Designing an antibody Fv against a glutaredoxin

The starting design was an antibody Fv directed at a glutaredoxin from a Deltaproteobacteria bacterium.

Target sequence: MARVTMYTTTVCPFCMQAKRLLRERGISYEEINVETDASLRDEMISRAAGRRTVPQIFIDDAHVGGYVELRALADRGGLAHLP

Starting design: VH: EVQLVQSGAEVKKPGASVKVSCKASGYNVTLYHTYWVRQAPGQGLEWIGEIIPSEGYTNFNEKFKSRATLTVDTSTSTAYLELSSLRSEDTAVYYCAREKRFQYWGQGTLVTVSS VL: DIQMTQSPSSLSASVGDRVTITCKASQNIISFLAWFQQKPGKAPKGLIYSASNLNSGVPSRFSGSGSGTDFTLTISSLQPEDFATYYCQQFLRAPLTFGQGTKVEIK

Numbering runs sequentially along each chain rather than by an antibody scheme. Binder residues are marked VH or VL, and unmarked residues belong to the target. All structures and binding changes were computed, and none was checked by experiment.

The Fv sat across a target helix and the neighbouring strands and loops. VH faced the helix, where VH E55 formed a salt bridge with R71, and VH E50 and VH E99 both paired with R76. VL laid hydrophobic side chains over I59, A62, L73 and G78. Each step mutated the best design so far, the incumbent, and was judged against it.

1. The binder carrying VL L92→G was predicted to underperform the incumbent. The leucine, in CDR-L3, had packed against A62 on a target strand, whereas the glycine could not be placed reliably. Glycine offers no side chain for packing and makes a loop more flexible, and either could have mattered.

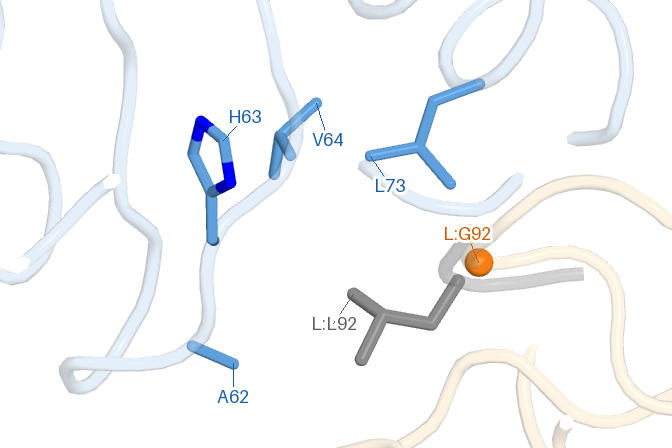
VL L92→G beside target A62, H63, V64 and L73, with the old side chain gray, the new one orange and target residues blue. The close-ups each come from a single predicted structure, whose polar contacts are dashed; some don't hold up in repeat predictions, and the text doesn't count them.

2. VH H33→L was predicted to enhance binding and became the incumbent. Both side chains packed against A72 from CDR-H1, so the partner did not change. A nonpolar leucine probably suited the alanine's methyl group better than a polar ring did.

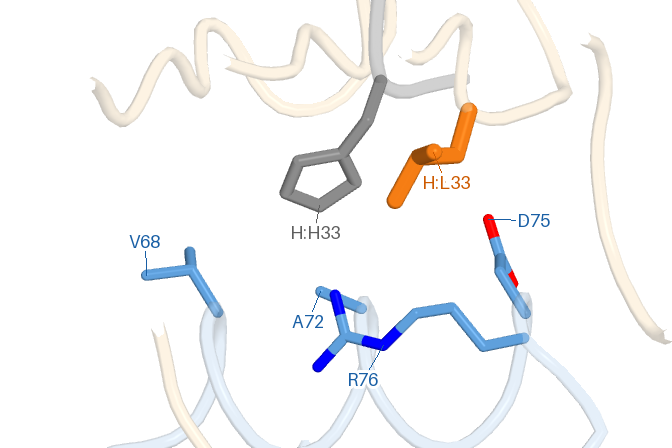
VH H33→L with target V68, A72, D75 and R76.

3. The computed outcome for VL F91→L was a loss. This CDR-L3 phenylalanine had covered L73, R76 and G78. Leucine kept the packing and backbone hydrogen bond with R76 but lost the other two partners. VL F32 picked up L79, apparently too little to replace the broad ring.

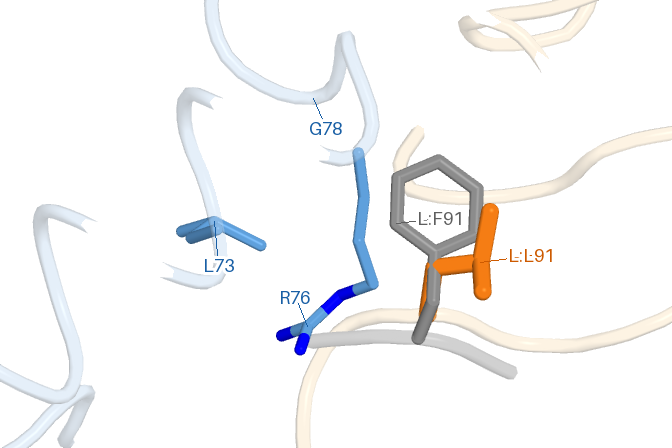
VL F91→L with target L73, R76 and G78.

4. Predicted affinity improved after VH Y32→K, which was carried forward. The CDR-H1 tyrosine had made no lasting contact, and the lysine only grazed D75. Next door, however, VH L33 gained packing and a backbone hydrogen bond with D75. A positive charge near that aspartate may have helped the loop settle against the helix.

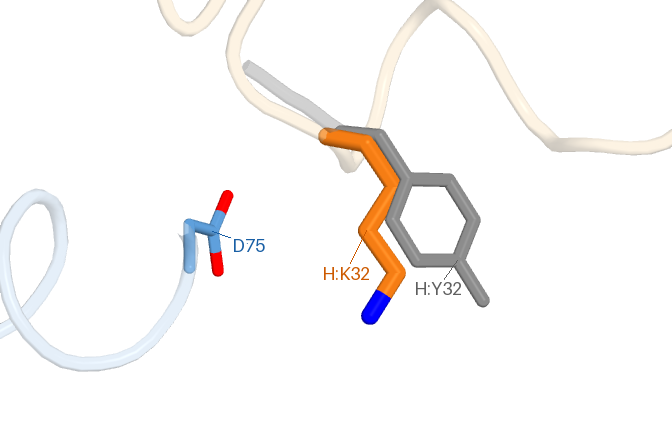
VH Y32→K with target D75.

5. With VL N53→D, the binder was predicted to match the incumbent, so the asparagine stayed. In CDR-L2, packing against H81 gave way to a hydrogen bond with the same residue. Such a bond may do little more than repay the cost of stripping water from a carboxylate.

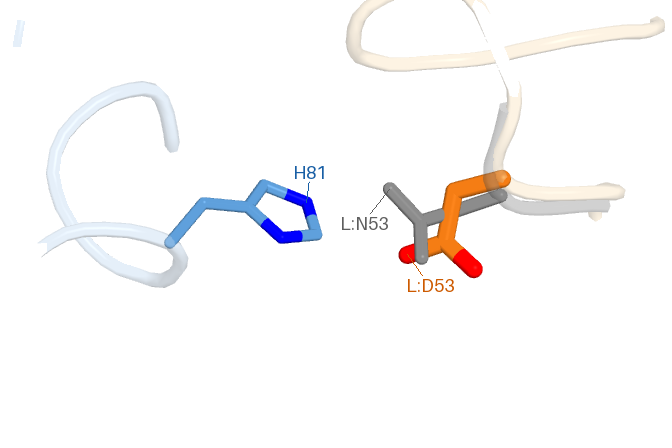
VL N53→D with target H81.

6. VH E50→M was predicted to reduce binding sharply. The CDR-H2 glutamate had formed a salt bridge with R76, and no dependable pose emerged for the methionine. A neutral side chain cannot balance the arginine's charge, which suggests that this pairing was a main anchor.

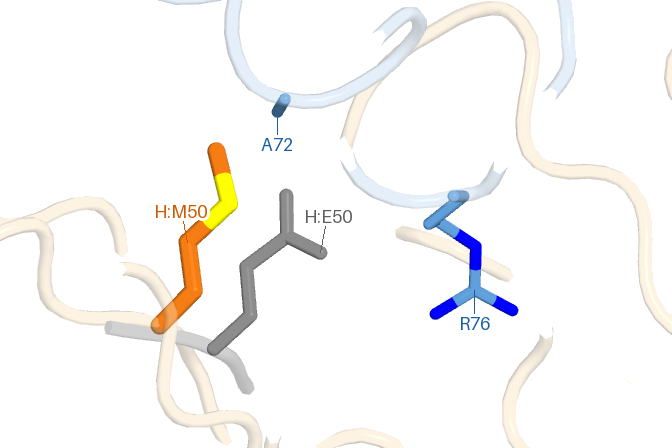
VH E50→M with target A72 and R76.

7. The modelled outcome for VL L92→W was a wash, and the mutation was not kept. In the incumbent the leucine only brushed the target, while tryptophan packed against I59, A62, H63, V64 and L73. Other contacts shifted both ways, and the losses included the VH L33 hydrogen bond to D75 and VL F32 packing on G78. Gains and losses seemed to cancel, so the position tolerated extra bulk without rewarding it.

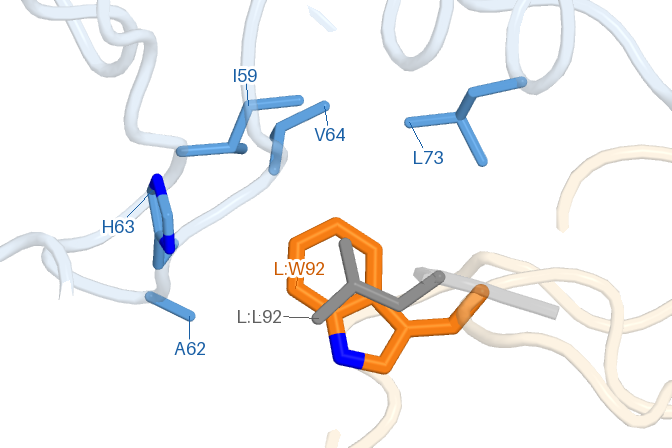
VL L92→W with target I59, A62, H63, V64 and L73.

8. Computed affinity fell after VL F32→P. The CDR-L1 phenylalanine had spanned I59, L73 and G78, and proline retained only the last two. The VH L33 hydrogen bond to D75 also went, although VL S50 gained one to the G77 backbone. Proline was probably too short to cover this hydrophobic patch.

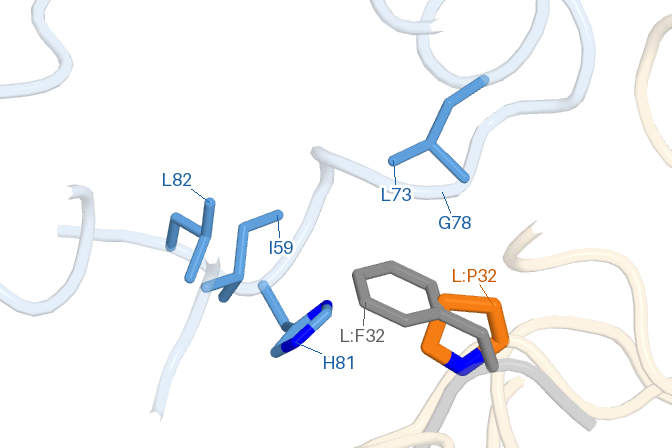
VL F32→P with target I59, L73, G78, H81 and L82.

9. The design bearing VL A94→L was predicted to fall far short of the incumbent. The CDR-L3 alanine had lain just within reach of R76, and leucine made no sustained contact. Across the interface, VH L33 lost its hold on D75 and VH E55 its packing on R71. The added bulk may have shifted how the Fv sat on the helix.

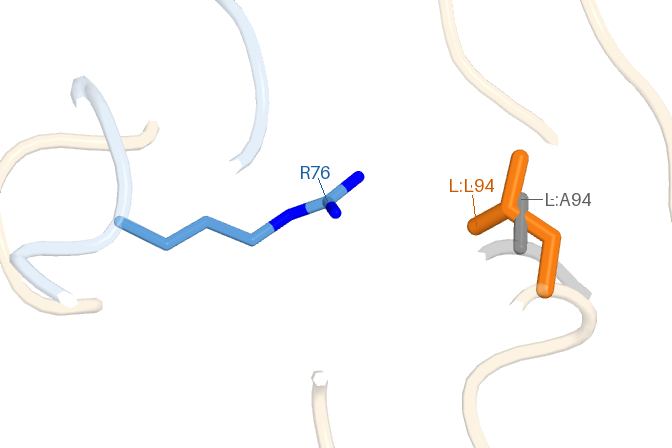
VL A94→L with target R76.

10. VH K32→Q was predicted to weaken binding greatly. Glutamine lost the lysine's light touch on D75, and the VH L33 hydrogen bond to D75 disappeared, though VH E99 gained packing on R76. Neither tyrosine nor glutamine had supported that bond, which pointed to the positive charge as the useful feature.

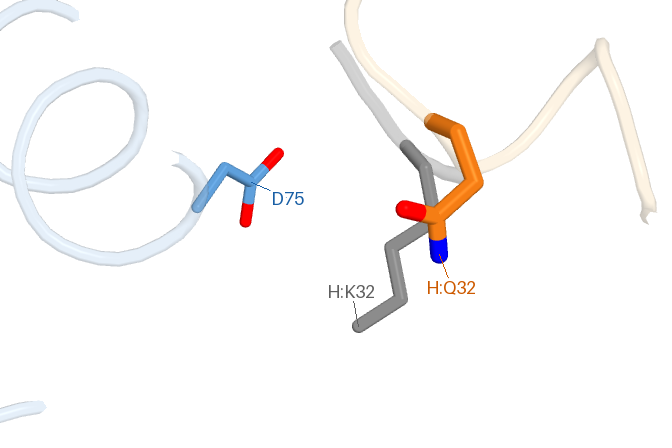
VH K32→Q with target D75.

11. For VL R93→H, the predicted result was a loss. Both residues hydrogen-bonded from CDR-L3 to the backbone of H63, so the contacts did not explain the difference. Arginine's length or charge may have contributed.

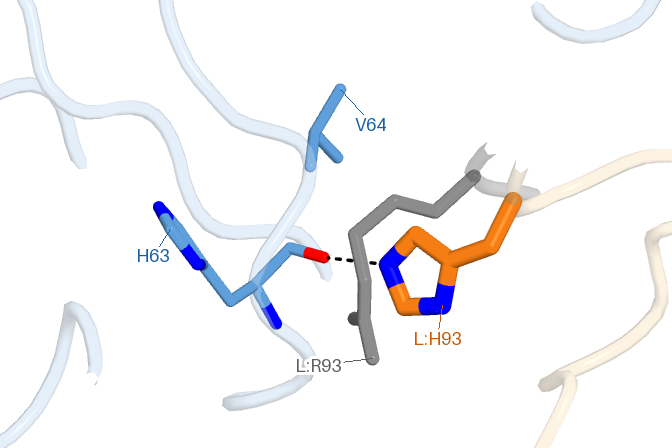
VL R93→H with target H63 and V64.

12. Modelled affinity rose after VL Y49→Q, giving a new incumbent. This framework tyrosine had been packing against H81. Glutamine instead hydrogen-bonded to the backbone of R76, and VH E99 gained packing on D75. Backbone carbonyls near the end of a helix often lack partners, so a flexible amide plausibly served better here than an aromatic ring.

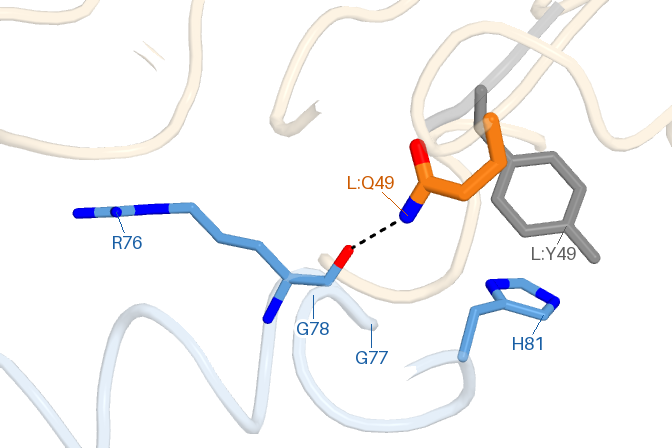
VL Y49→Q with target R76, G77, G78 and H81.

13. The binder with VH L31→D was predicted to outperform the incumbent and replaced it. Both CDR-H1 residues made the same backbone hydrogen bond to R71, and the only new feature was a normally unfavourable approach of VH K32 to that arginine. The contacts therefore did not account for the gain. Aspartate may have eased the local positive charge, or suited an exposed position better than leucine.

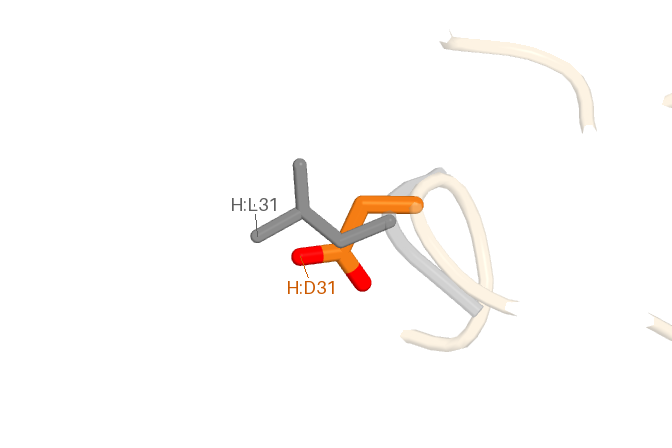
VH L31→D, with no target residue close enough to be drawn.

14. VL A94→F was predicted to reduce binding severely. Like alanine, the ring hardly reached R76, but contacts rearranged elsewhere. Some new packing appeared, while VH E55 lost its packing on R71, VH F102 its packing on R76 and VH R101 its hydrogen bond to H81. Together with step 9, this suggested that the position had little spare room.

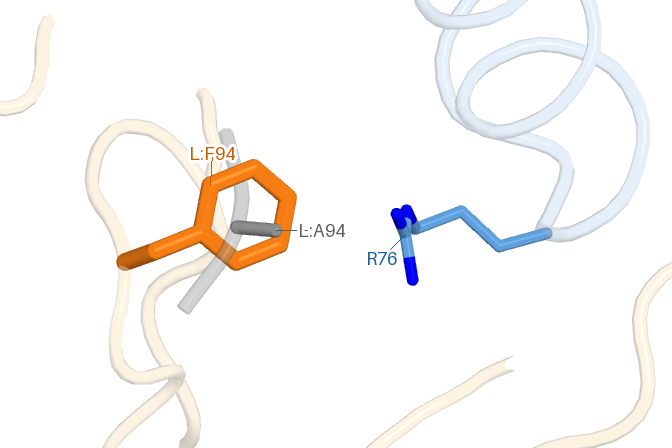
VL A94→F with target R76.

15. The computed outcome for VH L33→I was a loss. Isoleucine kept the packing on A72 and D75 and the backbone hydrogen bond to D75, and VH K32 moved away from R71. None of that explained the decline. Branching next to the backbone may simply have fitted less well.

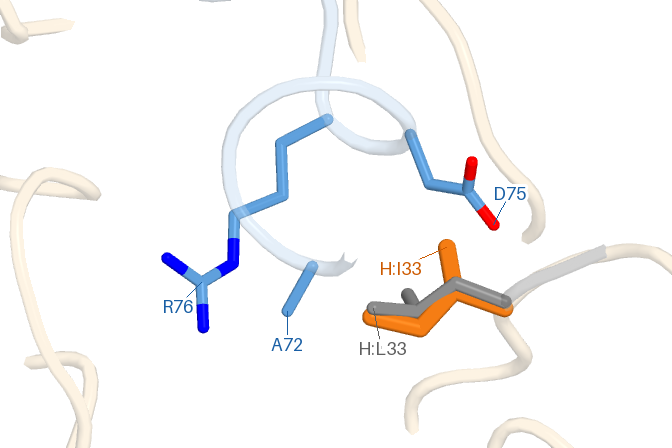
VH L33→I with target A72, D75 and R76.

16. Predicted affinity dropped steeply after VH I52→Y. The CDR-H2 isoleucine had packed against R71 and A72. Tyrosine left A72, packed against R71 and D75 and hydrogen-bonded to R71. Meanwhile VH D31 and VH L33 both lost their backbone hydrogen bonds to the helix, so the larger ring probably displaced CDR-H1.

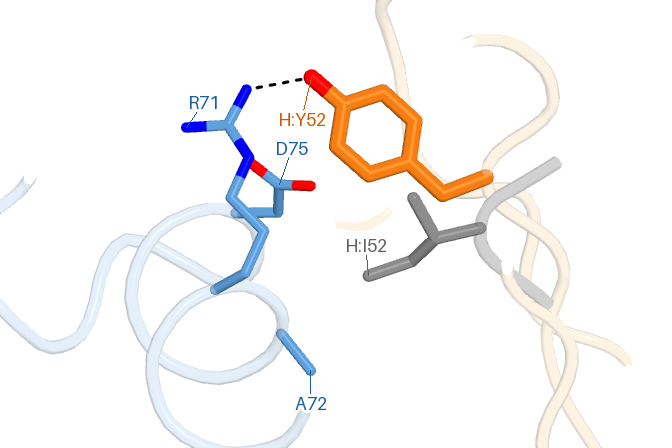
VH I52→Y with target R71, A72 and D75.

17. Carrying VH L33→V, the binder was expected to trail the incumbent by a wide margin. Valine still packed against A72 and D75 but lost the backbone hydrogen bond. VH Y57 also left A72, and VH R101 lost its bond to H81. Valine branches like isoleucine and is smaller, so both shape and size seemed to favour leucine.

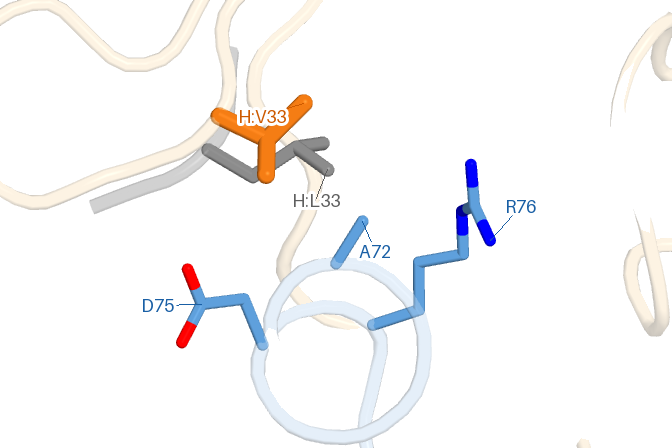
VH L33→V with target A72, D75 and R76.

18. VL F32→G was predicted to reduce binding. Glycine gave up the ring's packing on I59, L73 and G78, and the VH R101 bond to H81 went too. VL L92 took up contact with L73, but as with proline, the patch appeared to need a larger side chain.

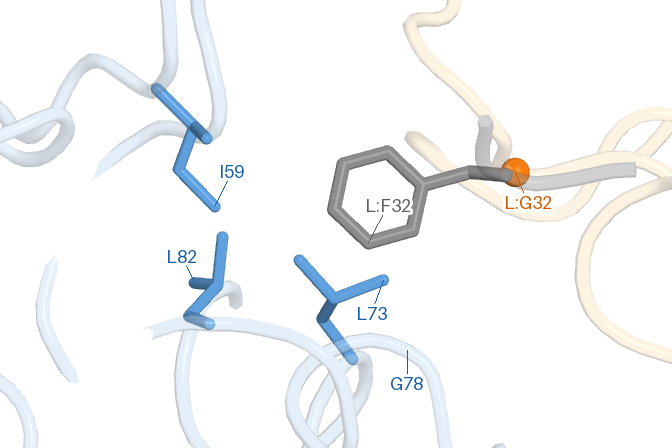
VL F32→G with target I59, L73, G78 and L82.

The best design overall was the incumbent from step 13, carrying VH L31→D/Y32→K/H33→L and VL Y49→Q. It was predicted to bind far better than the starting design, and its interface was modelled with confidence.

Final design: VH: EVQLVQSGAEVKKPGASVKVSCKASGYNVTDKLTYWVRQAPGQGLEWIGEIIPSEGYTNFNEKFKSRATLTVDTSTSTAYLELSSLRSEDTAVYYCAREKRFQYWGQGTLVTVSS VL: DIQMTQSPSSLSASVGDRVTITCKASQNIISFLAWFQQKPGKAPKGLIQSASNLNSGVPSRFSGSGSGTDFTLTISSLQPEDFATYYCQQFLRAPLTFGQGTKVEIK

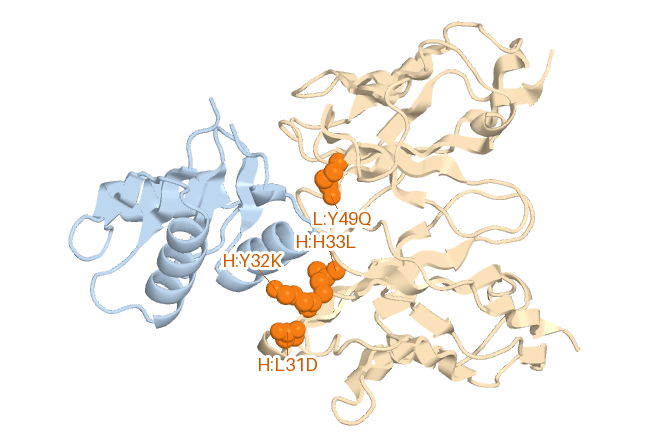
The whole final complex, with the target pale blue, the binder pale orange and side chains that differ from the start as orange spheres.

The predictions favoured a binder built around R76, with an acid at VH 50 to pair with its charge, phenylalanine at VL 91 to pack against it and glutamine at VL 49 to bond to its backbone. Along the helix at R71, A72 and D75, they favoured aspartate at VH 31, lysine at VH 32, leucine at VH 33 and the compact isoleucine at VH 52. The patch formed by I59, L73 and G78 was best covered by a broad hydrophobic side chain at VL 32, and arginine was preferred to histidine at VL 93.

The largest predicted penalties came from removing the charge at VH 50 or VH 32, enlarging VL 94 or VH 52, and shrinking VH 33 to valine. Smaller residues at VL 32, VL 91 and VL 92 were also disfavoured. Extra packing at VL 92 and a new hydrogen bond at VL 53 brought no computed benefit, so added contacts alone were a poor guide on this target.